User: The target is a histidine phosphatase family protein from Eubacteriales.

Target sequence: MKLTKVIFIRHGEADGNIDRVFHGHYNSDLTENGVRQIKLTAERLRDTNIDAIYSSDLKRTYKTAEAIAQGRNMEIITDERLREINGGQWEDVPWDELPNKFPESYGFWLNNPLHVQMPDGESMIEFQNRIYDAVQEKINKHIGKVLCIVTHGTALRVLLCKYHNKSLSDLAEIAWNDNASITVVEYDDKLSPKIVVAGDNGHLGDYSTLAKQSWWRKTDKKGDN

Starting binder: SRELEFIEYVADQEGYDSEEFRRRYEEYAEKGLTDETFDELLRDFFKDNKGAYFFLILVLFAS

Predicted starting complex, target first:
Amino acid sequence: MKLTKVIFIRHGEADGNIDRVFHGHYNSDLTENGVRQIKLTAERLRDTNIDAIYSSDLKRTYKTAEAIAQGRNMEIITDERLREINGGQWEDVPWDELPNKFPESYGFWLNNPLHVQMPDGESMIEFQNRIYDAVQEKINKHIGKVLCIVTHGTALRVLLCKYHNKSLSDLAEIAWNDNASITVVEYDDKLSPKIVVAGDNGHLGDYSTLAKQSWWRKTDKKGDN
Amino acid sequence: SRELEFIEYVADQEGYDSEEFRRRYEEYAEKGLTDETFDELLRDFFKDNKGAYFFLILVLFAS
Repeated sequence: MKLTKVIFIRHGEADGNIDRVFHGHYNSDLTENGVRQIKLTAERLRDTNIDAIYSSDLKRTYKTAEAIAQGRNMEIITDERLREINGGQWEDVPWDELPNKFPESYGFWLNNPLHVQMPDGESMIEFQNRIYDAVQEKINKHIGKVLCIVTHGTALRVLLCKYHNKSLSDLAEIAWNDNASITVVEYDDKLSPKIVVAGDNGHLGDYSTLAKQSWWRKTDKKGDN
Repeated sequence: SRELEFIEYVADQEGYDSEEFRRRYEEYAEKGLTDETFDELLRDFFKDNKGAYFFLILVLFAS
């Protein structure tokens, strides 16, 4: 009996909030640390069988997939449904201006985050559904095989929330997966998921983003604030 | 940081004590703040307002 297996990879560290604007779909590139991380992930997976490689079409995920595909003579199949959440009209707006520019939708987020839809964007529930649907479609195309799917932090978090049978209202109970970390899920003959490992970053060592200060900290000067 | 000032703004708007958030932030920062430990801080501080937590996670971490 051959189980279907998906190896989920969160893209390497990227310059996410350099301009401090809302960027669900913003096409940021990898940092120098991110480039190192994806090489380590590729090395960790070197001897792992992978029958297909999928990625979101954004630069940071595609480059992560390229590192994994190196030496495998495999095409990377992109799917925009694997992108991070679509912020709609909030895209490209400085995030600290959102309460003033969109007071109604900001207020709806604070009061009903699961169902509010940013204008021209998507709700958290719609986001979870599109990630789930994209992943299920790929699993169905590769029954009994091993897939690699490269996606984003919030995308993976909402997917794992569903796999844990938790409501999105309990999303906080699902830990973040480190940049370039490895998550393995096995699916039985009824495609019921079993999470084998989530967020494995043991190969990253000192390059782990979770293990060091984040990009959002200002330059450390002893005695800040 | 601009991020910290914004979190304090959201805290003040939603009836939280932003000075207490700053104090907790500094405690975490002394231990080596990471995305995981920062998520813990946000989750714990805003435990009674999941909307504020989700908004901040979305705008600060979605990249």

All structures and binding effects here come from computation, not experiment.

The first trial is E3D+R22Y+R43I. Binder E3 forms a salt bridge with target R20, R22 grazes target N225, and R43 hydrogen-bonds to target A172. What happens?

Advisor: The predicted effect is negative, so the start remains the running best. The variant cannot be placed reliably on the target, leaving no contacts to explain why.

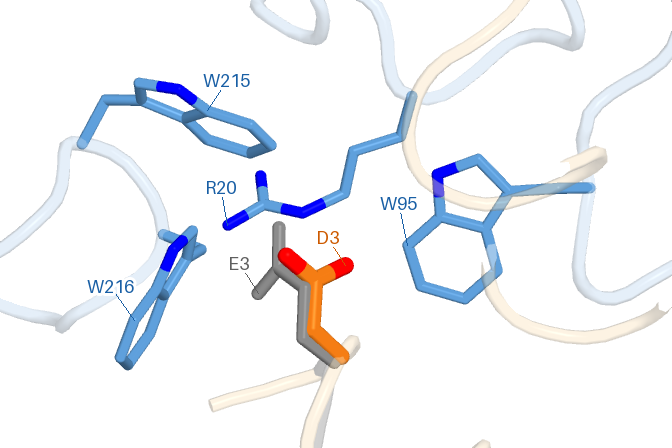
E3D laid onto the earlier pose, with the old side chain gray, the new one orange, and target R20, W95, W215 and W216 blue. These views use one predicted model apiece and draw its polar contacts as dashes; a bond that most other predictions lack is treated as absent in the text.

User: What about F55Y+L58F? Binder F55 sits against target W90, L98 and Y106, and L58 against target F22, I85 and W109.

Advisor: The pair scores below the running best, and its pose is uncertain. Both side chains grow, so this hydrophobic patch may lack room for them.

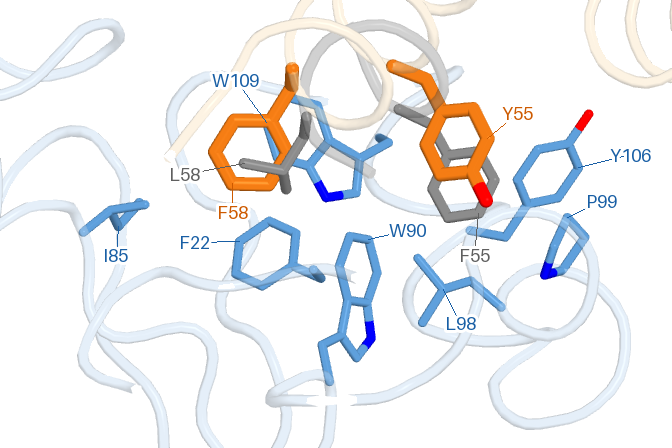
F55Y+L58F among target F22, I85, W90, L98, Y106 and W109.

User: And L58F+A62S? Binder A62, in the tail beyond L58, brushes target H23 and E84.

Advisor: It is predicted to bind more weakly, again without a dependable pose. Suspicion falls on the shared L58F, although neither trial isolates it.

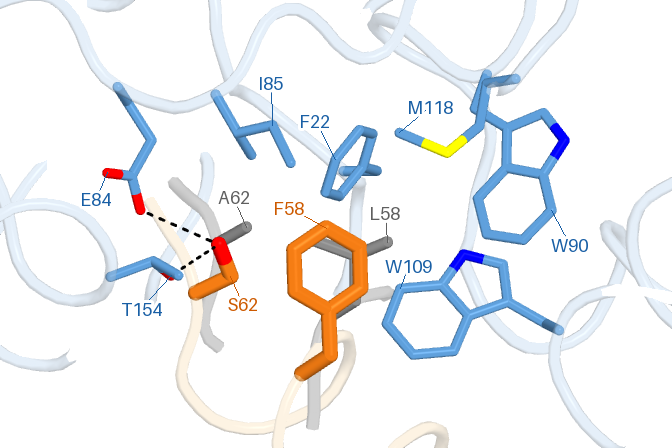
L58F+A62S with target F22, E84, I85 and W109.

User: Next is E14Q+F38L. Binder E14, in helix 1, touches target L110, and F38, in helix 3, touches target W216.

Advisor: This scores above the start and becomes the running best. Q14 still meets target L110, while L38 has no consistent partner. Removing a charge beside a leucine may help, but either replacement could be responsible.

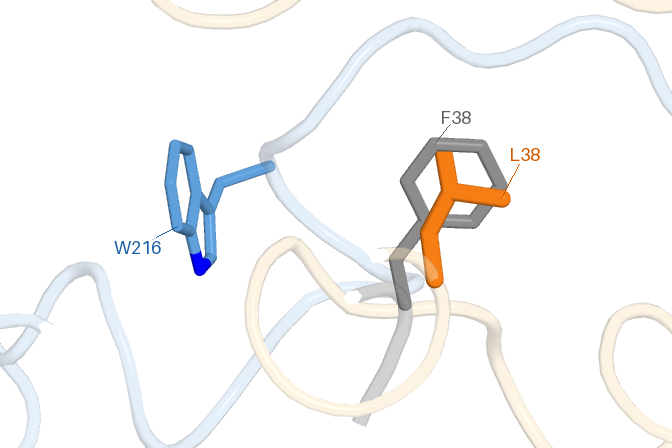
F38L beside target W216.

User: How does E3Q+R22Y fare? Binder E3 pairs with target R20 and rests on target W95; R22 has no lasting contact.

Advisor: It is predicted to impair binding and is dropped. Q3 touches target W95 and W215 without the salt bridge, Y22 finds no partner, and binder F6 leaves target P99. The new contact may not make up for those lost.

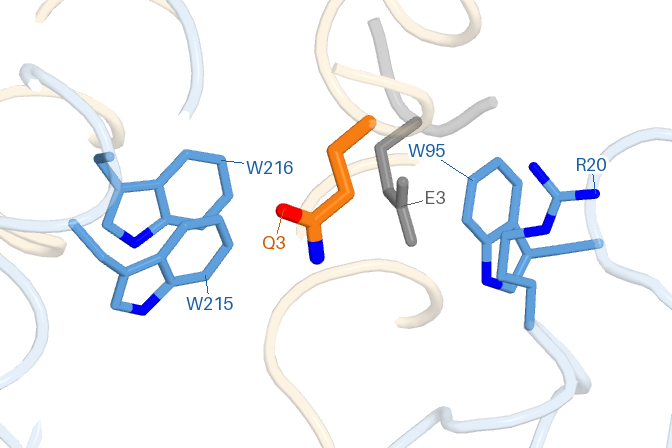
E3Q with target R20, W95, W215 and W216.

User: What of A29Q+D35Y+S63H? Binder A29 grazes target K221, D35 forms a salt bridge with target R217, and S63 skims the site around target H11 and H152.

Advisor: The score is essentially unchanged, and the running best stays. Q29 meets target N225, Y35 lies against target W176, L210 and W215, and H63 makes only glancing contacts. Added packing may offset the lost salt bridge.

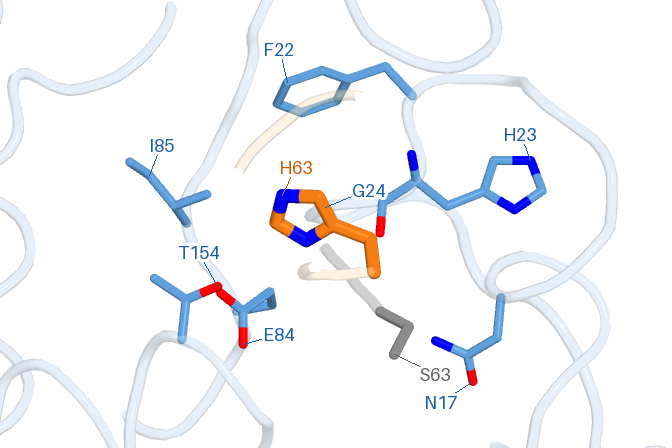
S63H near target N17, H23 and E84.

User: Then D35Y+R43K? Both lie in binder helix 3, where D35 pairs with target R217 and R43 touches target A172.

Advisor: The predicted effect is positive, and both are carried forward. Y35 rests on target L210 and W215, and K43 hydrogen-bonds to the backbone of target A172. An aromatic ring plausibly suits that nonpolar surface, though the previous trial suggests that its companions matter too.

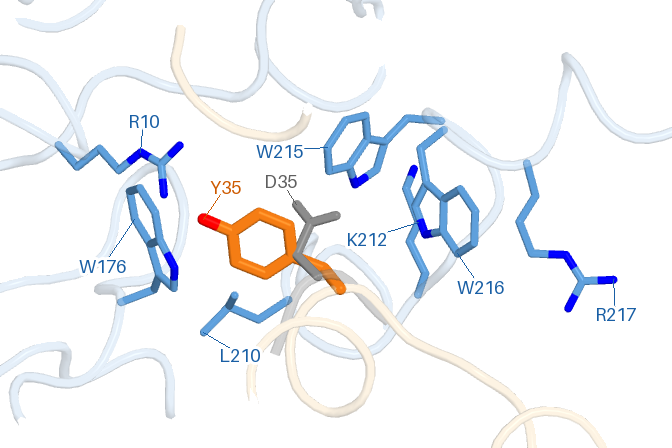
D35Y with target L210, W215 and R217.

User: What about Q13L+Q14S+Y53F? Binder Q13 hydrogen-bonds to target Y106, Q14 touches target L110, and Y53 hydrogen-bonds to target R157.

Advisor: This scores far below the running best. L13 meets target P99 and Y106, S14 hardly reaches target L110, and F53 stays against target A172. Leucine and phenylalanine side chains cannot supply the old hydrogen bonds, which probably contributes.

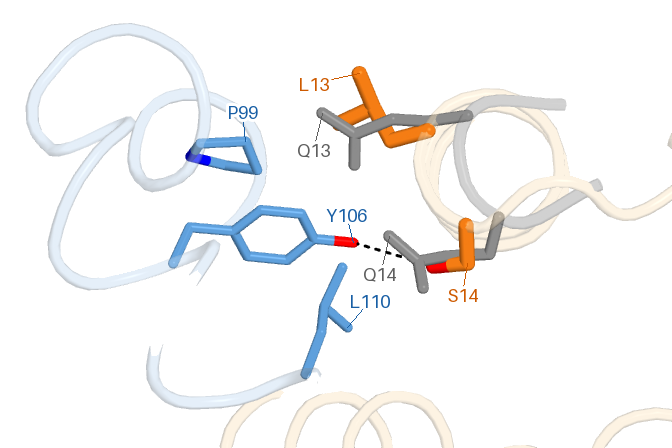
Q13L+Q14S beside target P99, Y106 and L110.

User: And Y25Q+Y35W+I57W? Binder Y25 brushes target W216, Y35 contacts target L210 and W215, and I57 contacts target W176.

Advisor: Binding is predicted to be much weaker. Q25 remains peripheral, both new tryptophans touch target W176, and binder D39 loses its salt bridge to target R157. The larger rings may crowd this region.

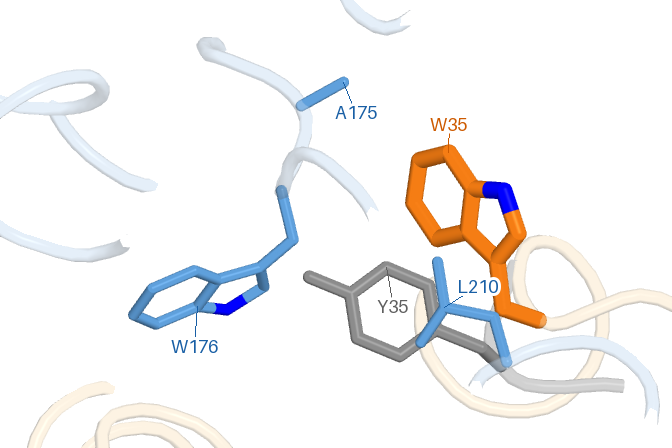
Y35W near target A175, W176 and L210, with the old binder laid onto the new pose.

User: Next is R2T+Y9K+F54M. Binder R2 pairs with target D96 but sits near target R20, Y9 touches target P99, and F54 nestles among target W109, P113, L114, M124, S169 and L171.

Advisor: The set is predicted to improve binding and becomes the running best. T2 touches target R20, K9 grazes target D96, and M54 keeps the same neighbours except target L171. Relief of repulsion between the arginines, or methionine's flexibility, could explain the gain.

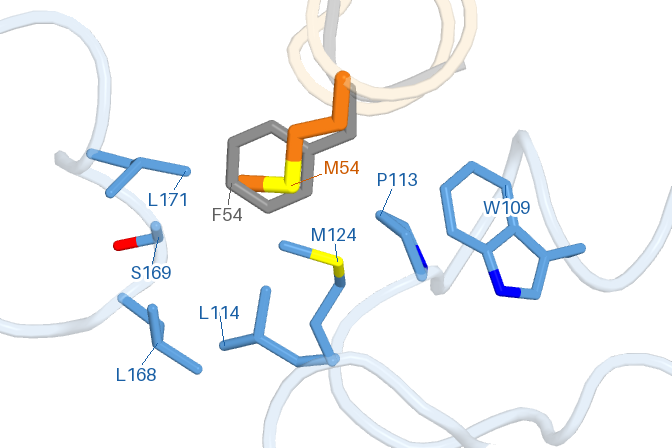
F54M among target W109, P113, L114, M124, S169 and L171.

User: What does Q13R+K50R+L58D do? Binder Q13 contacts target P99 and Y106, K50 bonds to target S169 and D170, and L58 lies against target I85 and W109.

Advisor: Its predicted effect is strongly negative. The binder moves: R13 loses contact, R50 reaches the backbone of target L110, and D58 hydrogen-bonds to target W109 and W176. Putting a charge into a hydrophobic site is a likely cost.

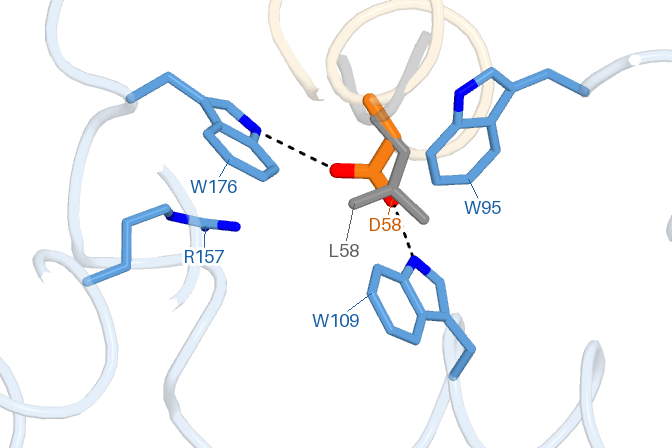
L58D with target W95, W109, R157 and W176, the old binder laid onto the new pose.

User: And G32E+L60R? Binder G32, in a loop, skims target Q213, and L60, in helix 4, rests on target W95.

Advisor: The pair is predicted to be very harmful. E32 has no regular partner, and R60 on the binder lies along target W95 and W215. Binder D39 loses target R157, so the disturbance seems to spread beyond the replaced positions.

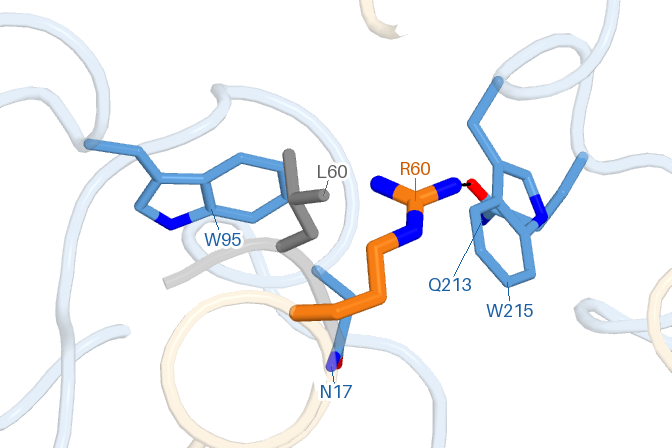
L60R near target N17, W95, Q213 and W215.

User: How about D39T+F61I? Both binder residues touch target W176, and D39 has that salt bridge to target R157.

Advisor: It scores far below the running best, with no trustworthy pose. Threonine cannot form the salt bridge and isoleucine lacks a ring, so either loss might matter.

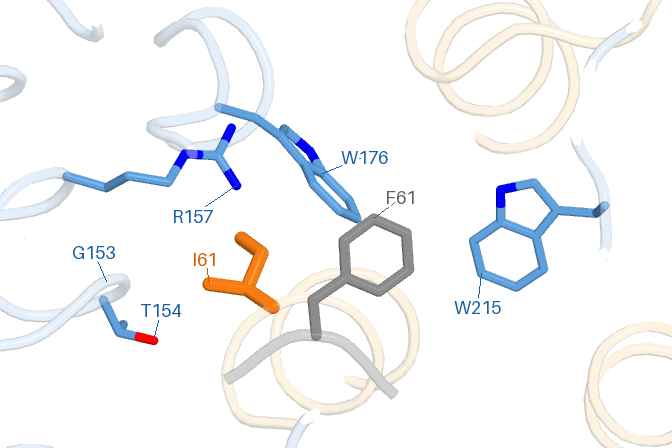
F61I with target T154, R157, W176 and W215.

User: What follows from E3Y+K43V? Binder E3 now pairs with target R20 and R217, and K43 hydrogen-bonds to target A172.

Advisor: The variant is predicted to bind much more weakly. Y3 spreads over target R20, W95, W215 and W216, while V43 touches target A172 without the hydrogen bond. The extra packing apparently fails to compensate for the lost polar interactions.

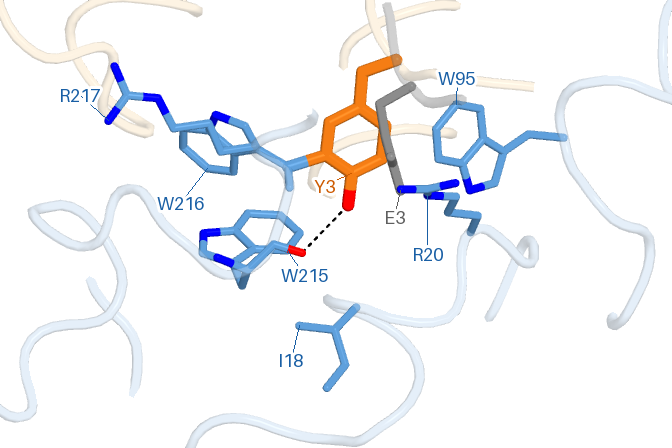
E3Y among target R20, W95, W215, W216 and R217.

User: And V10F+F55S? Binder V10 brushes target Y106, and F55 lies among target W90, L98, Y106 and L110.

Advisor: These are predicted to impair binding. The binder settles differently, with F10 on target W109 and L110, and S55 hydrogen-bonded to the backbone of target P113. Serine is probably too small and polar to fill the vacated site.

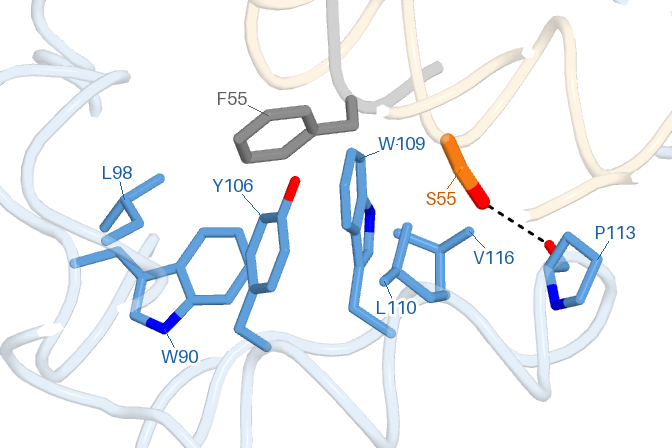
F55S with target W90, L98, Y106, L110 and P113.

User: What about F6D+A62K? Binder F6 touches target W95 and D96, and A62 touches target E84.

Advisor: This scores below the running best. D6 gains a salt bridge to target R20 and still meets target W95, but K62 finds no stable partner. Losing the ring, or alanine's compact fit, may outweigh the new charge pair.

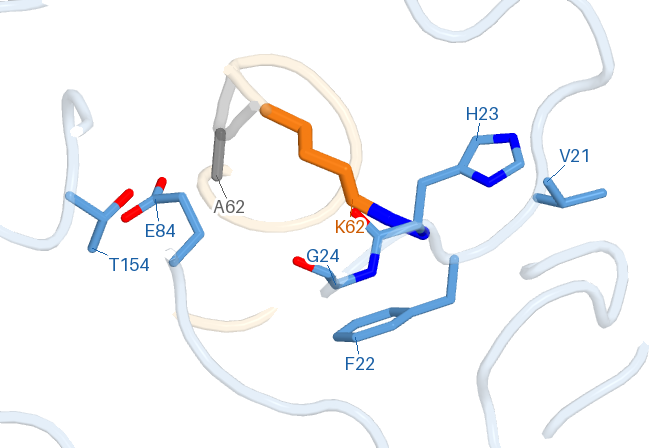
A62K near target F22, H23 and E84.

User: Then Q13Y+E26R+L60Q? Binder Q13 hydrogen-bonds to target Y106, E26 has no persistent contact, and L60 rests on target W95.

Advisor: The predicted effect is sharply negative. In an altered pose, Y13 touches target P99 and Y106 without the hydrogen bond, R26 stays unengaged, and Q60 only grazes target R20. Binder D39 again loses target R157, which may add to the cost.

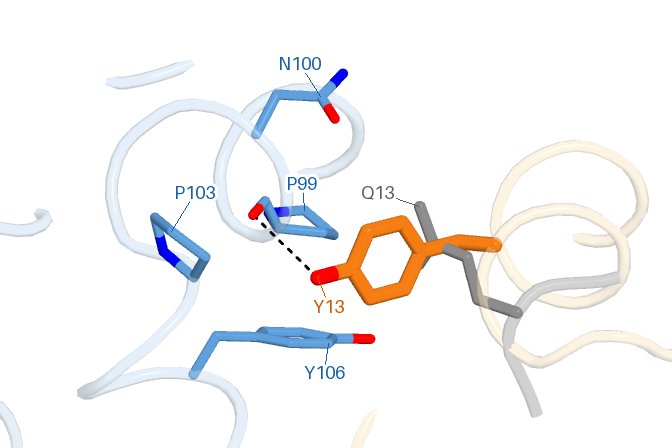
Q13Y beside target P99, N100, P103 and Y106.

User: How does E3L+K50M compare? Binder E3 pairs with target R20 and R217, and K50 bonds to target S169 and D170.

Advisor: It is predicted to be harmless but no better, so it is not kept. L3 meets target W95 and W216, and M50 meets target P113, L114 and S169. Hydrophobic packing seems able to stand in for these salt bridges.

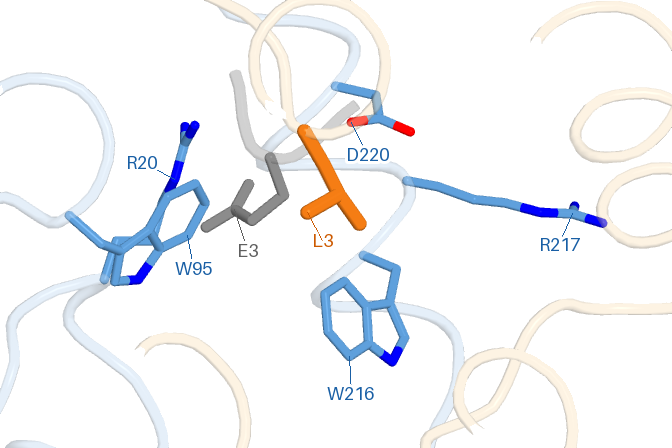
E3L with target R20, W95, W216 and R217.

User: Which design is best overall?

Advisor: The one carrying R2T+Y9K+E14Q+D35Y+F38L+R43K+F54M, which scores far above the start and has a confidently predicted interface.

Its sequence: STELEFIEKVADQQGYDSEEFRRRYEEYAEKGLTYETLDELLKDFFKDNKGAYMFLILVLFAS

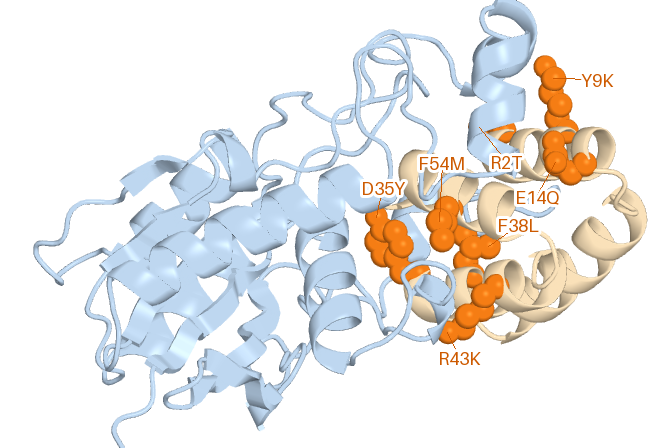
The final complex, with the target pale blue, the binder pale orange, and side chains that differ from the start as orange spheres.

User: What does this target want from a binder?

Advisor: The predictions favor a hydrophobic helix 4: M54 against target W109, P113 and M124, F55 against target W90 and Y106, L58 against target I85, V59 and L60 on target W95, and I57 and F61 on target W176. From helix 3, aromatic Y35 and aliphatic L38 cover target W215 and W216.

They also favor specific polar partners: acidic D39 and the Y53 hydroxyl for target R157, the Q13 amide for target Y106, and K43 for the backbone of target A172. Neutral residues appear to suit binder positions 2 and 14, while positions 3 and 50 can jointly trade salt bridges for aliphatic packing.

Because the replacements come in groups, each position's role is an inference. Still, the predictions argue against a ring or charge at binder position 58, polar replacements at 55 and 60, tryptophans crowded beside target W176, and changes that break the bonds to target R157.